The target was D,D-heptose 1,7-bisphosphate phosphatase from an unclassified Quinella, or possibly one domain of that enzyme. Its site spanned helices, strands and loops, and mixed acidic side chains with aromatic and aliphatic ones. The binder was an 86-residue minibinder that met this surface with its second and third helices and nearby loops.

Target sequence: MIQAIFFDRDGVLNEEVGYLWEIERFQWIDGAREAIKFCNERGILTIVVTNQSGIARGMYTAHHVDALHDFMQKSLAEVDAHIDGFYYCPHYPEGSVKEFSVVCDCRKPKPGMILKACKEFQIQPAQAILFGDSERDIEAAKAAGLRAGIFFSGGNLLEKILQHVEDAS

Starting binder sequence: QLEAEILALLRRRRRYRVMYLLIRRLRARGYSAEVAFQARMEVRREYGSGPYYAGYEDDEDDDSEEGERRRRRVLRRILAILAANQ

Computed backbone of the complex, before any changes:
Amino acid sequence: MIQAIFFDRDGVLNEEVGYLWEIERFQWIDGAREAIKFCNERGILTIVVTNQSGIARGMYTAHHVDALHDFMQKSLAEVDAHIDGFYYCPHYPEGSVKEFSVVCDCRKPKPGMILKACKEFQIQPAQAILFGDSERDIEAAKAAGLRAGIFFSGGNLLEKILQHVEDAS
Amino acid sequence: QLEAEILALLRRRRRYRVMYLLIRRLRARGYSAEVAFQARMEVRREYGSGPYYAGYEDDEDDDSEEGERRRRRVLRRILAILAANQ
Repeated sequence: MIQAIFFDRDGVLNEEVGYLWEIERFQWIDGAREAIKFCNERGILTIVVTNQSGIARGMYTAHHVDALHDFMQKSLAEVDAHIDGFYYCPHYPEGSVKEFSVVCDCRKPKPGMILKACKEFQIQPAQAILFGDSERDIEAAKAAGLRAGIFFSGGNLLEKILQHVEDAS
Repeated sequence: QLEAEILALLRRRRRYRVMYLLIRRLRARGYSAEVAFQARMEVRREYGSGPYYAGYEDDEDDDSEEGERRRRRVLRRILAILAANQ
């Protein structure tokens, strides 16, 4: 049985618009809220892991990202769903914001965000899968020892998850 | 018994983790996601909106009487939300 699903945010849960921070530009990927609700109903933990280098690049702040994630939770609550945890990496070595212009262990493809969530939620990595839209997501999942990293390349996210979660017999 | 469970959660380290565990516990008890989110926001209101990035460490617990008074204040606010939104 799968204990947890990790999600990339941009391009998996929300439409990719490049450096998204403004709530008014946010749009859910088709089936994303339903996918989260499906996980909730099955007791599967839902964890977001996302690179947010726009913070280090001075394009938005950690407070903007926190506010967007609060908005996502509020929007999910409208359909009686929730995300169990959000983890983001604010770093980029060649950024303009000194505090965040560092080399780190959390920026994907490094597994730091996934490993931190596993420790904090007591998730066995081999009992979790990740959905991402880039090679660095898949590489991060592999480096963390997850059961699988799965490409999501568009379409309905719930339908994609149903193909990989045992199911409904 | 729910009061004691919420207070035990509020005593755990890493306030951002407390907020997500609170949602999960209230959802398991049958509260709607809207009610659980409102309750979680009382933790944010009391302790601030510390960033949730992977390297952030906000969890030096305050074991003083003042720290306990803060936790019980948050508890009372959460219980009021639960009672009002049954």

All complex structures were predicted, and every effect on binding was inferred from them rather than measured. Each variant was made from, and compared with, the parent sequence, meaning the best design up to that point.

## Variant 1: R44H

The R44H swap altered a residue in the binder's third helix that lay against the target's D70 and formed a salt bridge with it. The variant scored far below the parent sequence, and no reliable complex was predicted. Histidine is shorter than arginine and mostly uncharged at neutral pH, so it probably could not sustain the pairing with the aspartate.

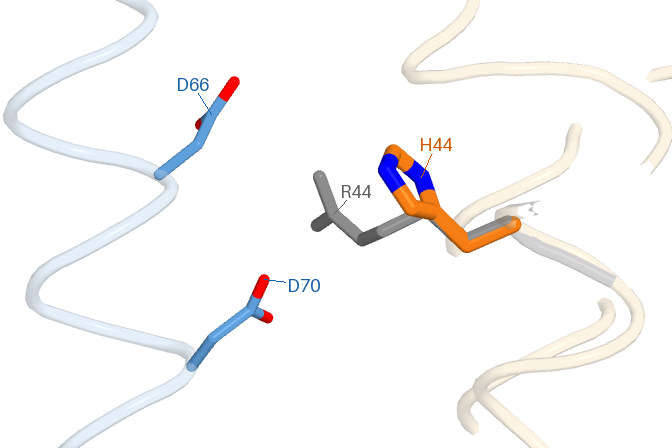
R44H near target D66 and D70, with the variant laid onto the earlier design's pose, the old side chain in gray, the new one in orange and target residues in blue. These views use one predicted model apiece and draw its polar contacts as dashes; a bond that most other predictions lack is treated as absent in the text.

## Variant 2: R44K

R44K replaced the same arginine, the partner of target D70, with lysine. Predicted affinity rose, and this variant became the parent sequence. K44 kept both the side-chain contact and the salt bridge with D70. Together with the histidine result, this suggested a need for a long, positively charged residue, although the contacts did not explain the advantage of lysine over arginine.

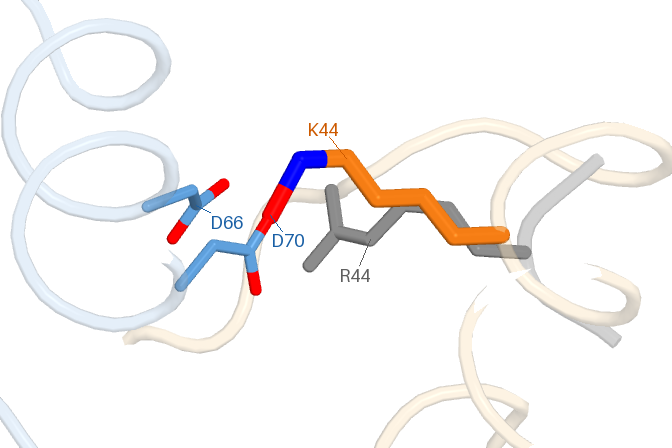
R44K beside target D66 and D70.

## Variant 3: R27N

R27N changed an arginine in the binder's second helix that rested against target D80 and H82. It formed a salt bridge with D80 and hydrogen bonds to both the D80 backbone and H82. The variant ranked far lower and had no dependable binding pose. Asparagine can form hydrogen bonds, but it likely lacked the reach and charge to serve this target loop.

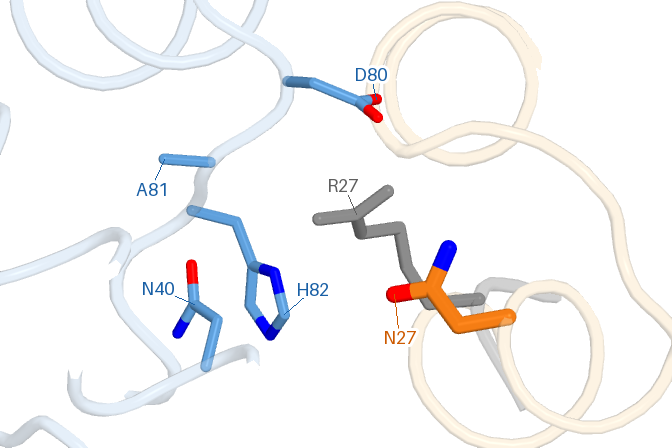
R27N with target N40, D80, A81 and H82.

## Variant 4: Y20A

Y20A removed an aromatic ring from the second helix, where it had covered target Q73, D84, G85 and F86. Predicted affinity was essentially unchanged, and the parent sequence was retained. A20 only grazed D84. The tyrosine therefore seemed to contribute little net benefit despite its broad contact, perhaps because covering a partly polar patch offset the gain from packing.

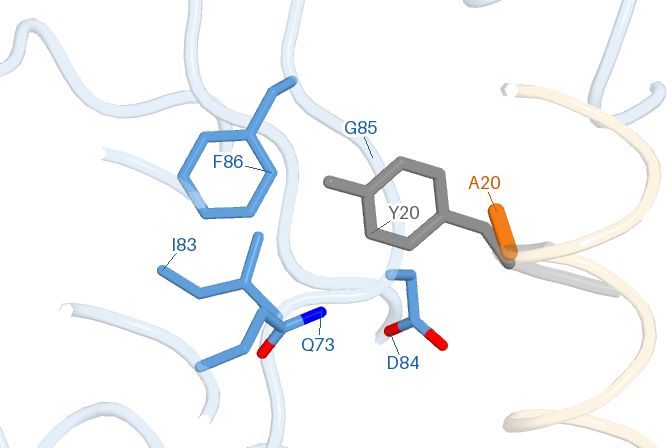
Y20A with target Q73, I83, D84, G85 and F86.

## Variant 5: Y53R

In the loop after the binder's third helix, Y53R replaced a tyrosine that nestled against target Y88, P90 and F100. The result fell far below the parent sequence, and the binder could not be placed with confidence. Aromatic and proline rings offer a good surface for another ring, and a flexible, charged arginine was probably a poor substitute.

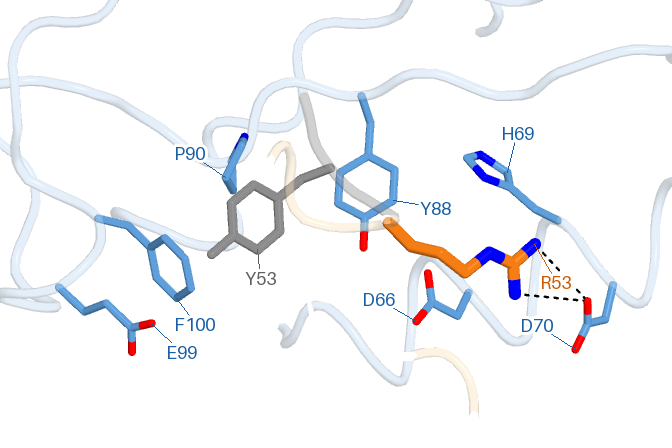
Y53R among target residues including D66, Y88, P90 and F100.

## Variant 6: R24K

R24K exchanged one basic residue for another in the second helix, where the arginine touched target L45 and formed a salt bridge with D84. Predicted affinity fell steeply, and no convincing complex emerged. Positive charge alone was evidently insufficient. The longer arginine, with its flat guanidinium group, may have been better able to contact the leucine and the aspartate at once.

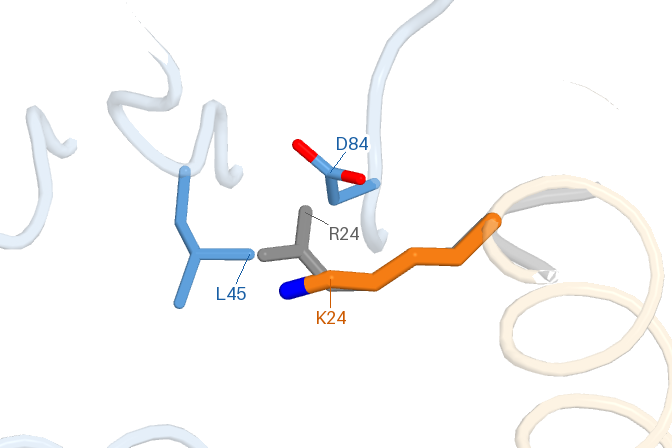
R24K near target L45 and D84, with the variant laid onto the earlier design's pose.

## Variant 7: R27Q

R27Q placed glutamine at the binder position whose arginine had engaged target D80 and H82 through packing, hydrogen bonds and the D80 salt bridge. This variant scored far below the parent sequence, with its pose left uncertain. Glutamine is longer than asparagine but is still neutral and shorter than arginine. The two amide results suggested that hydrogen-bonding ability could not replace arginine's combination of length and charge.

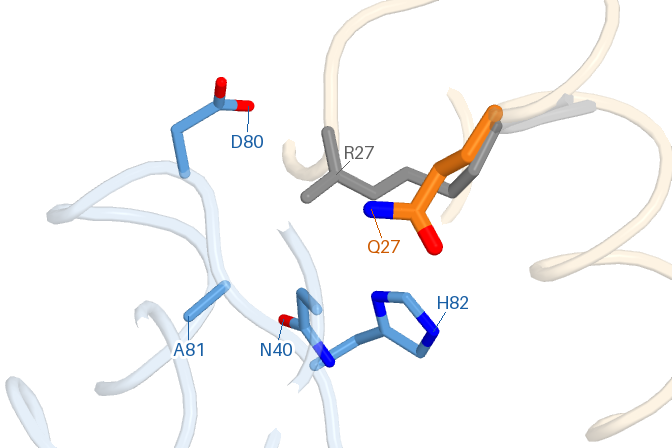
R27Q near target N40, D80, A81 and H82, with the variant laid onto the earlier design's pose.

## Variant 8: Y53E

Y53E put an acidic residue in place of the loop tyrosine that contacted target Y88, P90 and F100. The variant ranked lower and was not kept. E53 still touched Y88, but it lost P90 and F100 and sat near the like-charged target D66. Binder Y52 also lost its contact with D66 and its backbone hydrogen bond to Y88, while binder R14 lost its salt bridge with target E120. Repulsion may have contributed, but since both charges had fared poorly here, loss of the ring was the likelier common cause.

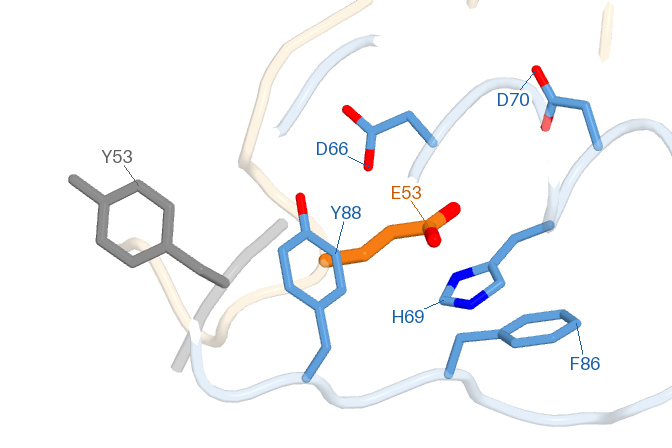
Y53E with target D66, H69, D70, F86 and Y88, with the old binder laid onto the new pose.

## Variant 9: R24W

R24W substituted tryptophan for the arginine that spanned target L45 and D84. Predicted affinity fell, so the parent sequence stood. W24 contacted L45 and reached target F121, as did binder L21, but the D84 salt bridge was gone. Binder Y16 and R17 lost their hydrogen bonds to target E120, binder Y20 left D84, and R17 came close to the like-charged target K116. The added hydrophobic contact apparently did not compensate for the disturbed polar interactions.

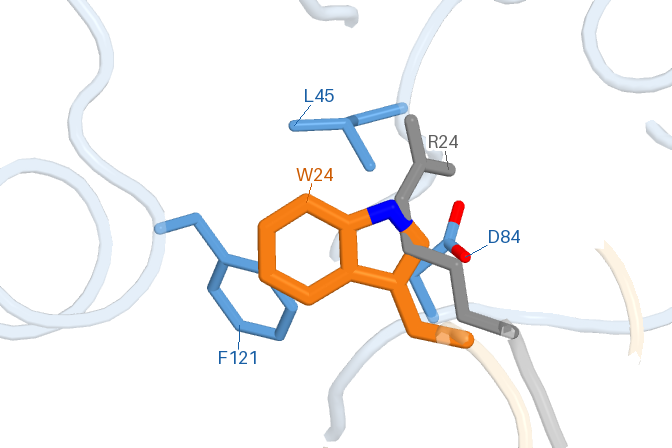
R24W with target L45, D84 and F121.

## Variant 10: R14H

R14H altered the binder loop just before the second helix, where the arginine formed a salt bridge with target E120 but also lay near the positively charged K116. The variant ranked far lower, and the prediction yielded no trustworthy pose. Histidine would be expected to weaken both the attraction and the repulsion, so these contacts did not clearly account for so large a drop.

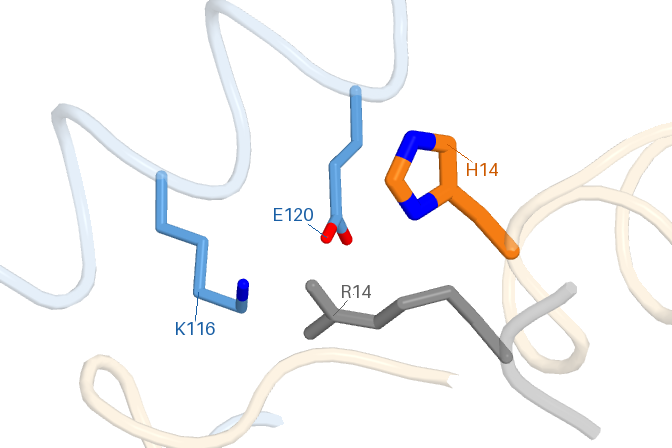
R14H beside target K116 and E120.

## Variant 11: E34M

E34M replaced a glutamate in the third helix that touched target A77. It scored above the parent sequence and was carried forward. M34 kept the A77 contact and extended to target E78. Methionine probably suited the alanine's nonpolar surface, and it removed a negative charge from the neighborhood of a target glutamate. Elsewhere, binder R14 moved away from target K116 and lost its E120 salt bridge, and binder R17 no longer rested on E120. That salt bridge thus appeared dispensable in this variant.

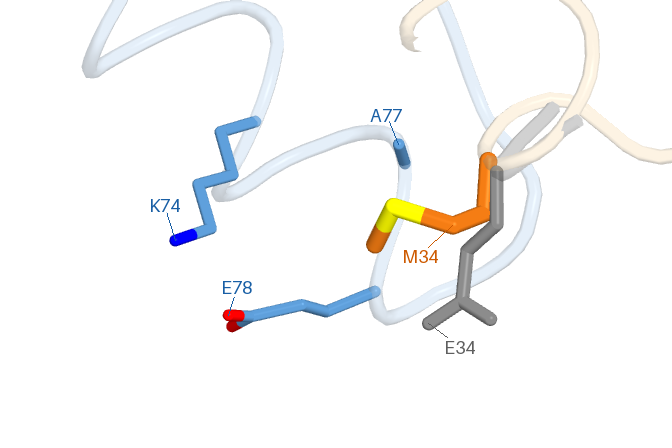
E34M with target K74, A77 and E78.

## Variant 12: I23K

I23K introduced a charge into the second helix at an isoleucine that leaned against target H82. Predicted affinity dropped sharply, and no reliable arrangement of the two chains was found. The isoleucine likely supplied a close nonpolar fit against the histidine ring that a flexible, charged lysine could not reproduce.

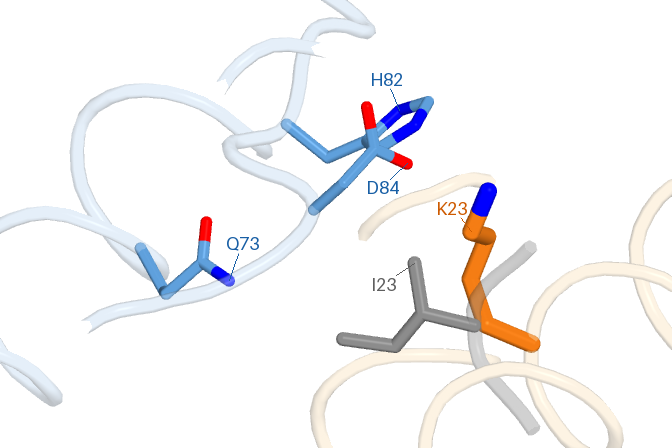
I23K with target Q73, H82 and D84.

## Variant 13: Y20Q and P51T

This variant combined Y20Q in the second helix with P51T in the loop after the third. Y20 had lain over target D84, G85 and F86, whereas P51 had no persistent target contact. The pair ranked higher, and both swaps entered the parent sequence. Q20 contacted target G85 and F121, while T51 only brushed target A62, H63, D66 and Y88. Binder R14 regained its salt bridge with target E120, and binder R17 again lay against that residue. Glutamine may have suited the partly polar patch, or removing proline may have let the loop settle, but neither swap was tested alone.

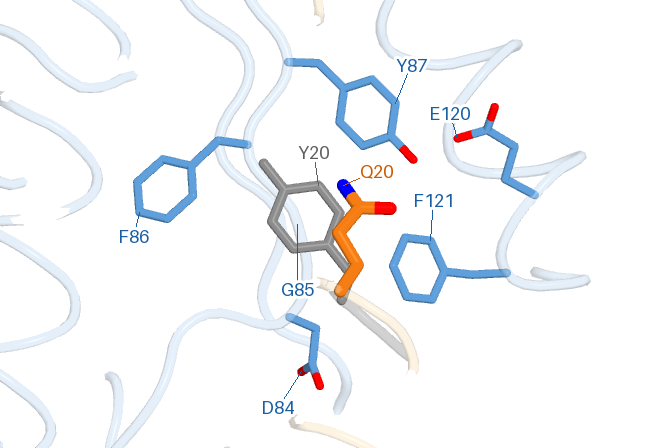
Y20Q with target D84, G85, F86, Y87, E120 and F121.

## Variant 14: R40K

R40K changed the other third-helix residue that formed a salt bridge with target D70. Predicted affinity rose, and the variant became the new parent sequence. K40 preserved the bridge, and binder S49 gained a contact with target D66. As at position 44, lysine was preferred beside D70. Its smaller charged group may have allowed a closer fit, although the contacts did not establish this.

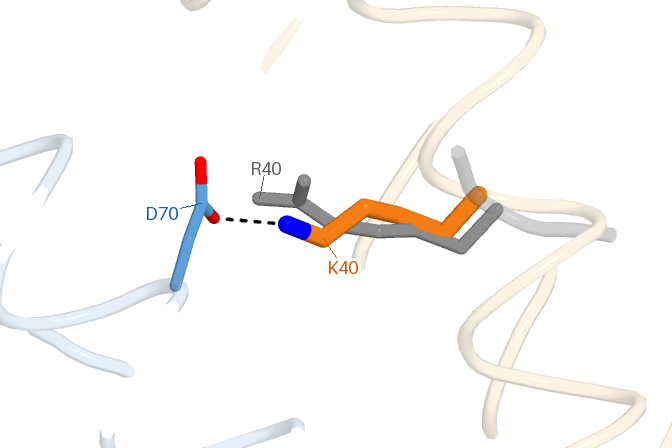
R40K beside target D70.

## Variant 15: Q20I

Q20I replaced the binder glutamine that touched target G85 and F121 and, in the current parent sequence, formed a hydrogen bond to Y87. The variant scored far below that parent and lacked a credible pose. Isoleucine could not make the hydrogen bond, but neither could alanine, which had been tolerated in an earlier background. A poor fit of the branched, nonpolar side chain was therefore a plausible additional cause.

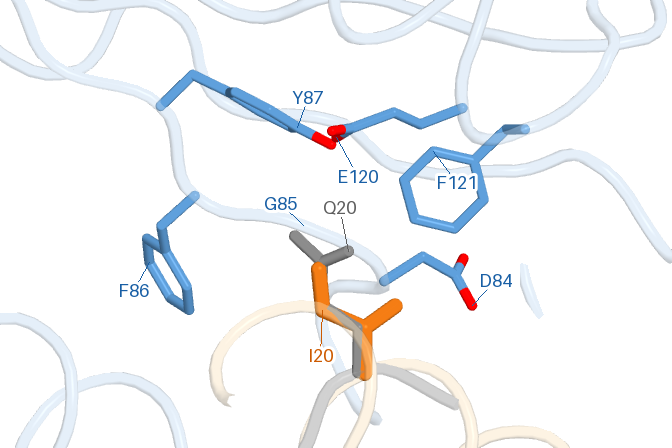
Q20I near target D84, G85, F86, Y87, E120 and F121, with the variant laid onto the earlier design's pose.

## Variant 16: I23V

I23V removed a single methylene group from the binder isoleucine, which now contacted target Q73 as well as H82. The variant ranked far lower and was discarded. V23 made no lasting target contact, and the binder shifted position. Binder Q20 lost target G85, binder R24 lost its D84 salt bridge, and binder R14 moved away from target K116. With the lysine result, this suggested that position 23 helped to set the pose through both its size and its nonpolar character.

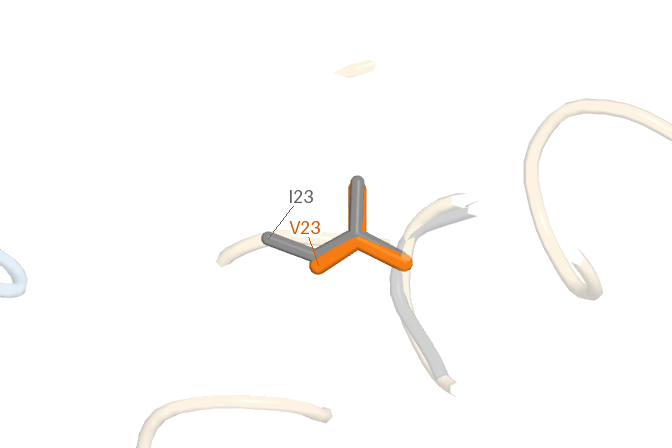
I23V with the old binder laid onto the new pose, where no target residue is close enough to be drawn.

## Final design and target preferences

Variant 14 was the best design overall, carrying Y20Q, E34M, R40K, R44K and P51T. It ranked far higher than the starting binder, and its interface was predicted with confidence.

Final binder sequence: QLEAEILALLRRRRRYRVMQLLIRRLRARGYSAMVAFQAKMEVKREYGSGTYYAGYEDDEDDDSEEGERRRRRVLRRILAILAANQ

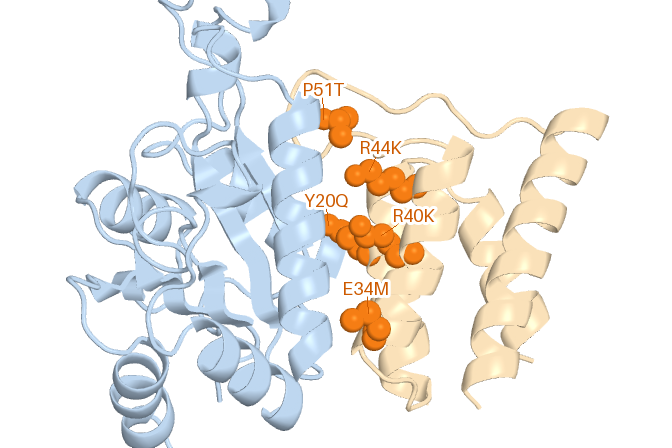
The whole final complex, with the target in pale blue, the binder in pale orange and side chains that differ from the start as orange spheres.

On the binder's second helix, the predictions favored arginine at position 27 for target D80 and H82, arginine at 24 for L45 and D84, and isoleucine at 23 for Q73 and H82. Position 20 accepted tyrosine, alanine or glutamine, with glutamine present in the best design. On the third helix, they favored lysines at 40 and 44 for target D70, and methionine at 34 for A77 and E78. In the loops, they favored tyrosine at 53 against target Y88, P90 and F100, and arginine over histidine at 14, for reasons that remained unclear. Binder Y16, R17, A33 and F37 also contacted the target but were never varied.

The predictions argued against histidine at binder position 44, neutral amides at 27, either charge at 53, and isoleucine at 20. They also disfavored lysine or tryptophan at 24 and lysine or valine at 23. Even conservative swaps depended on their setting: lysine in place of arginine raised predicted affinity beside target D70 but sharply lowered it beside D84.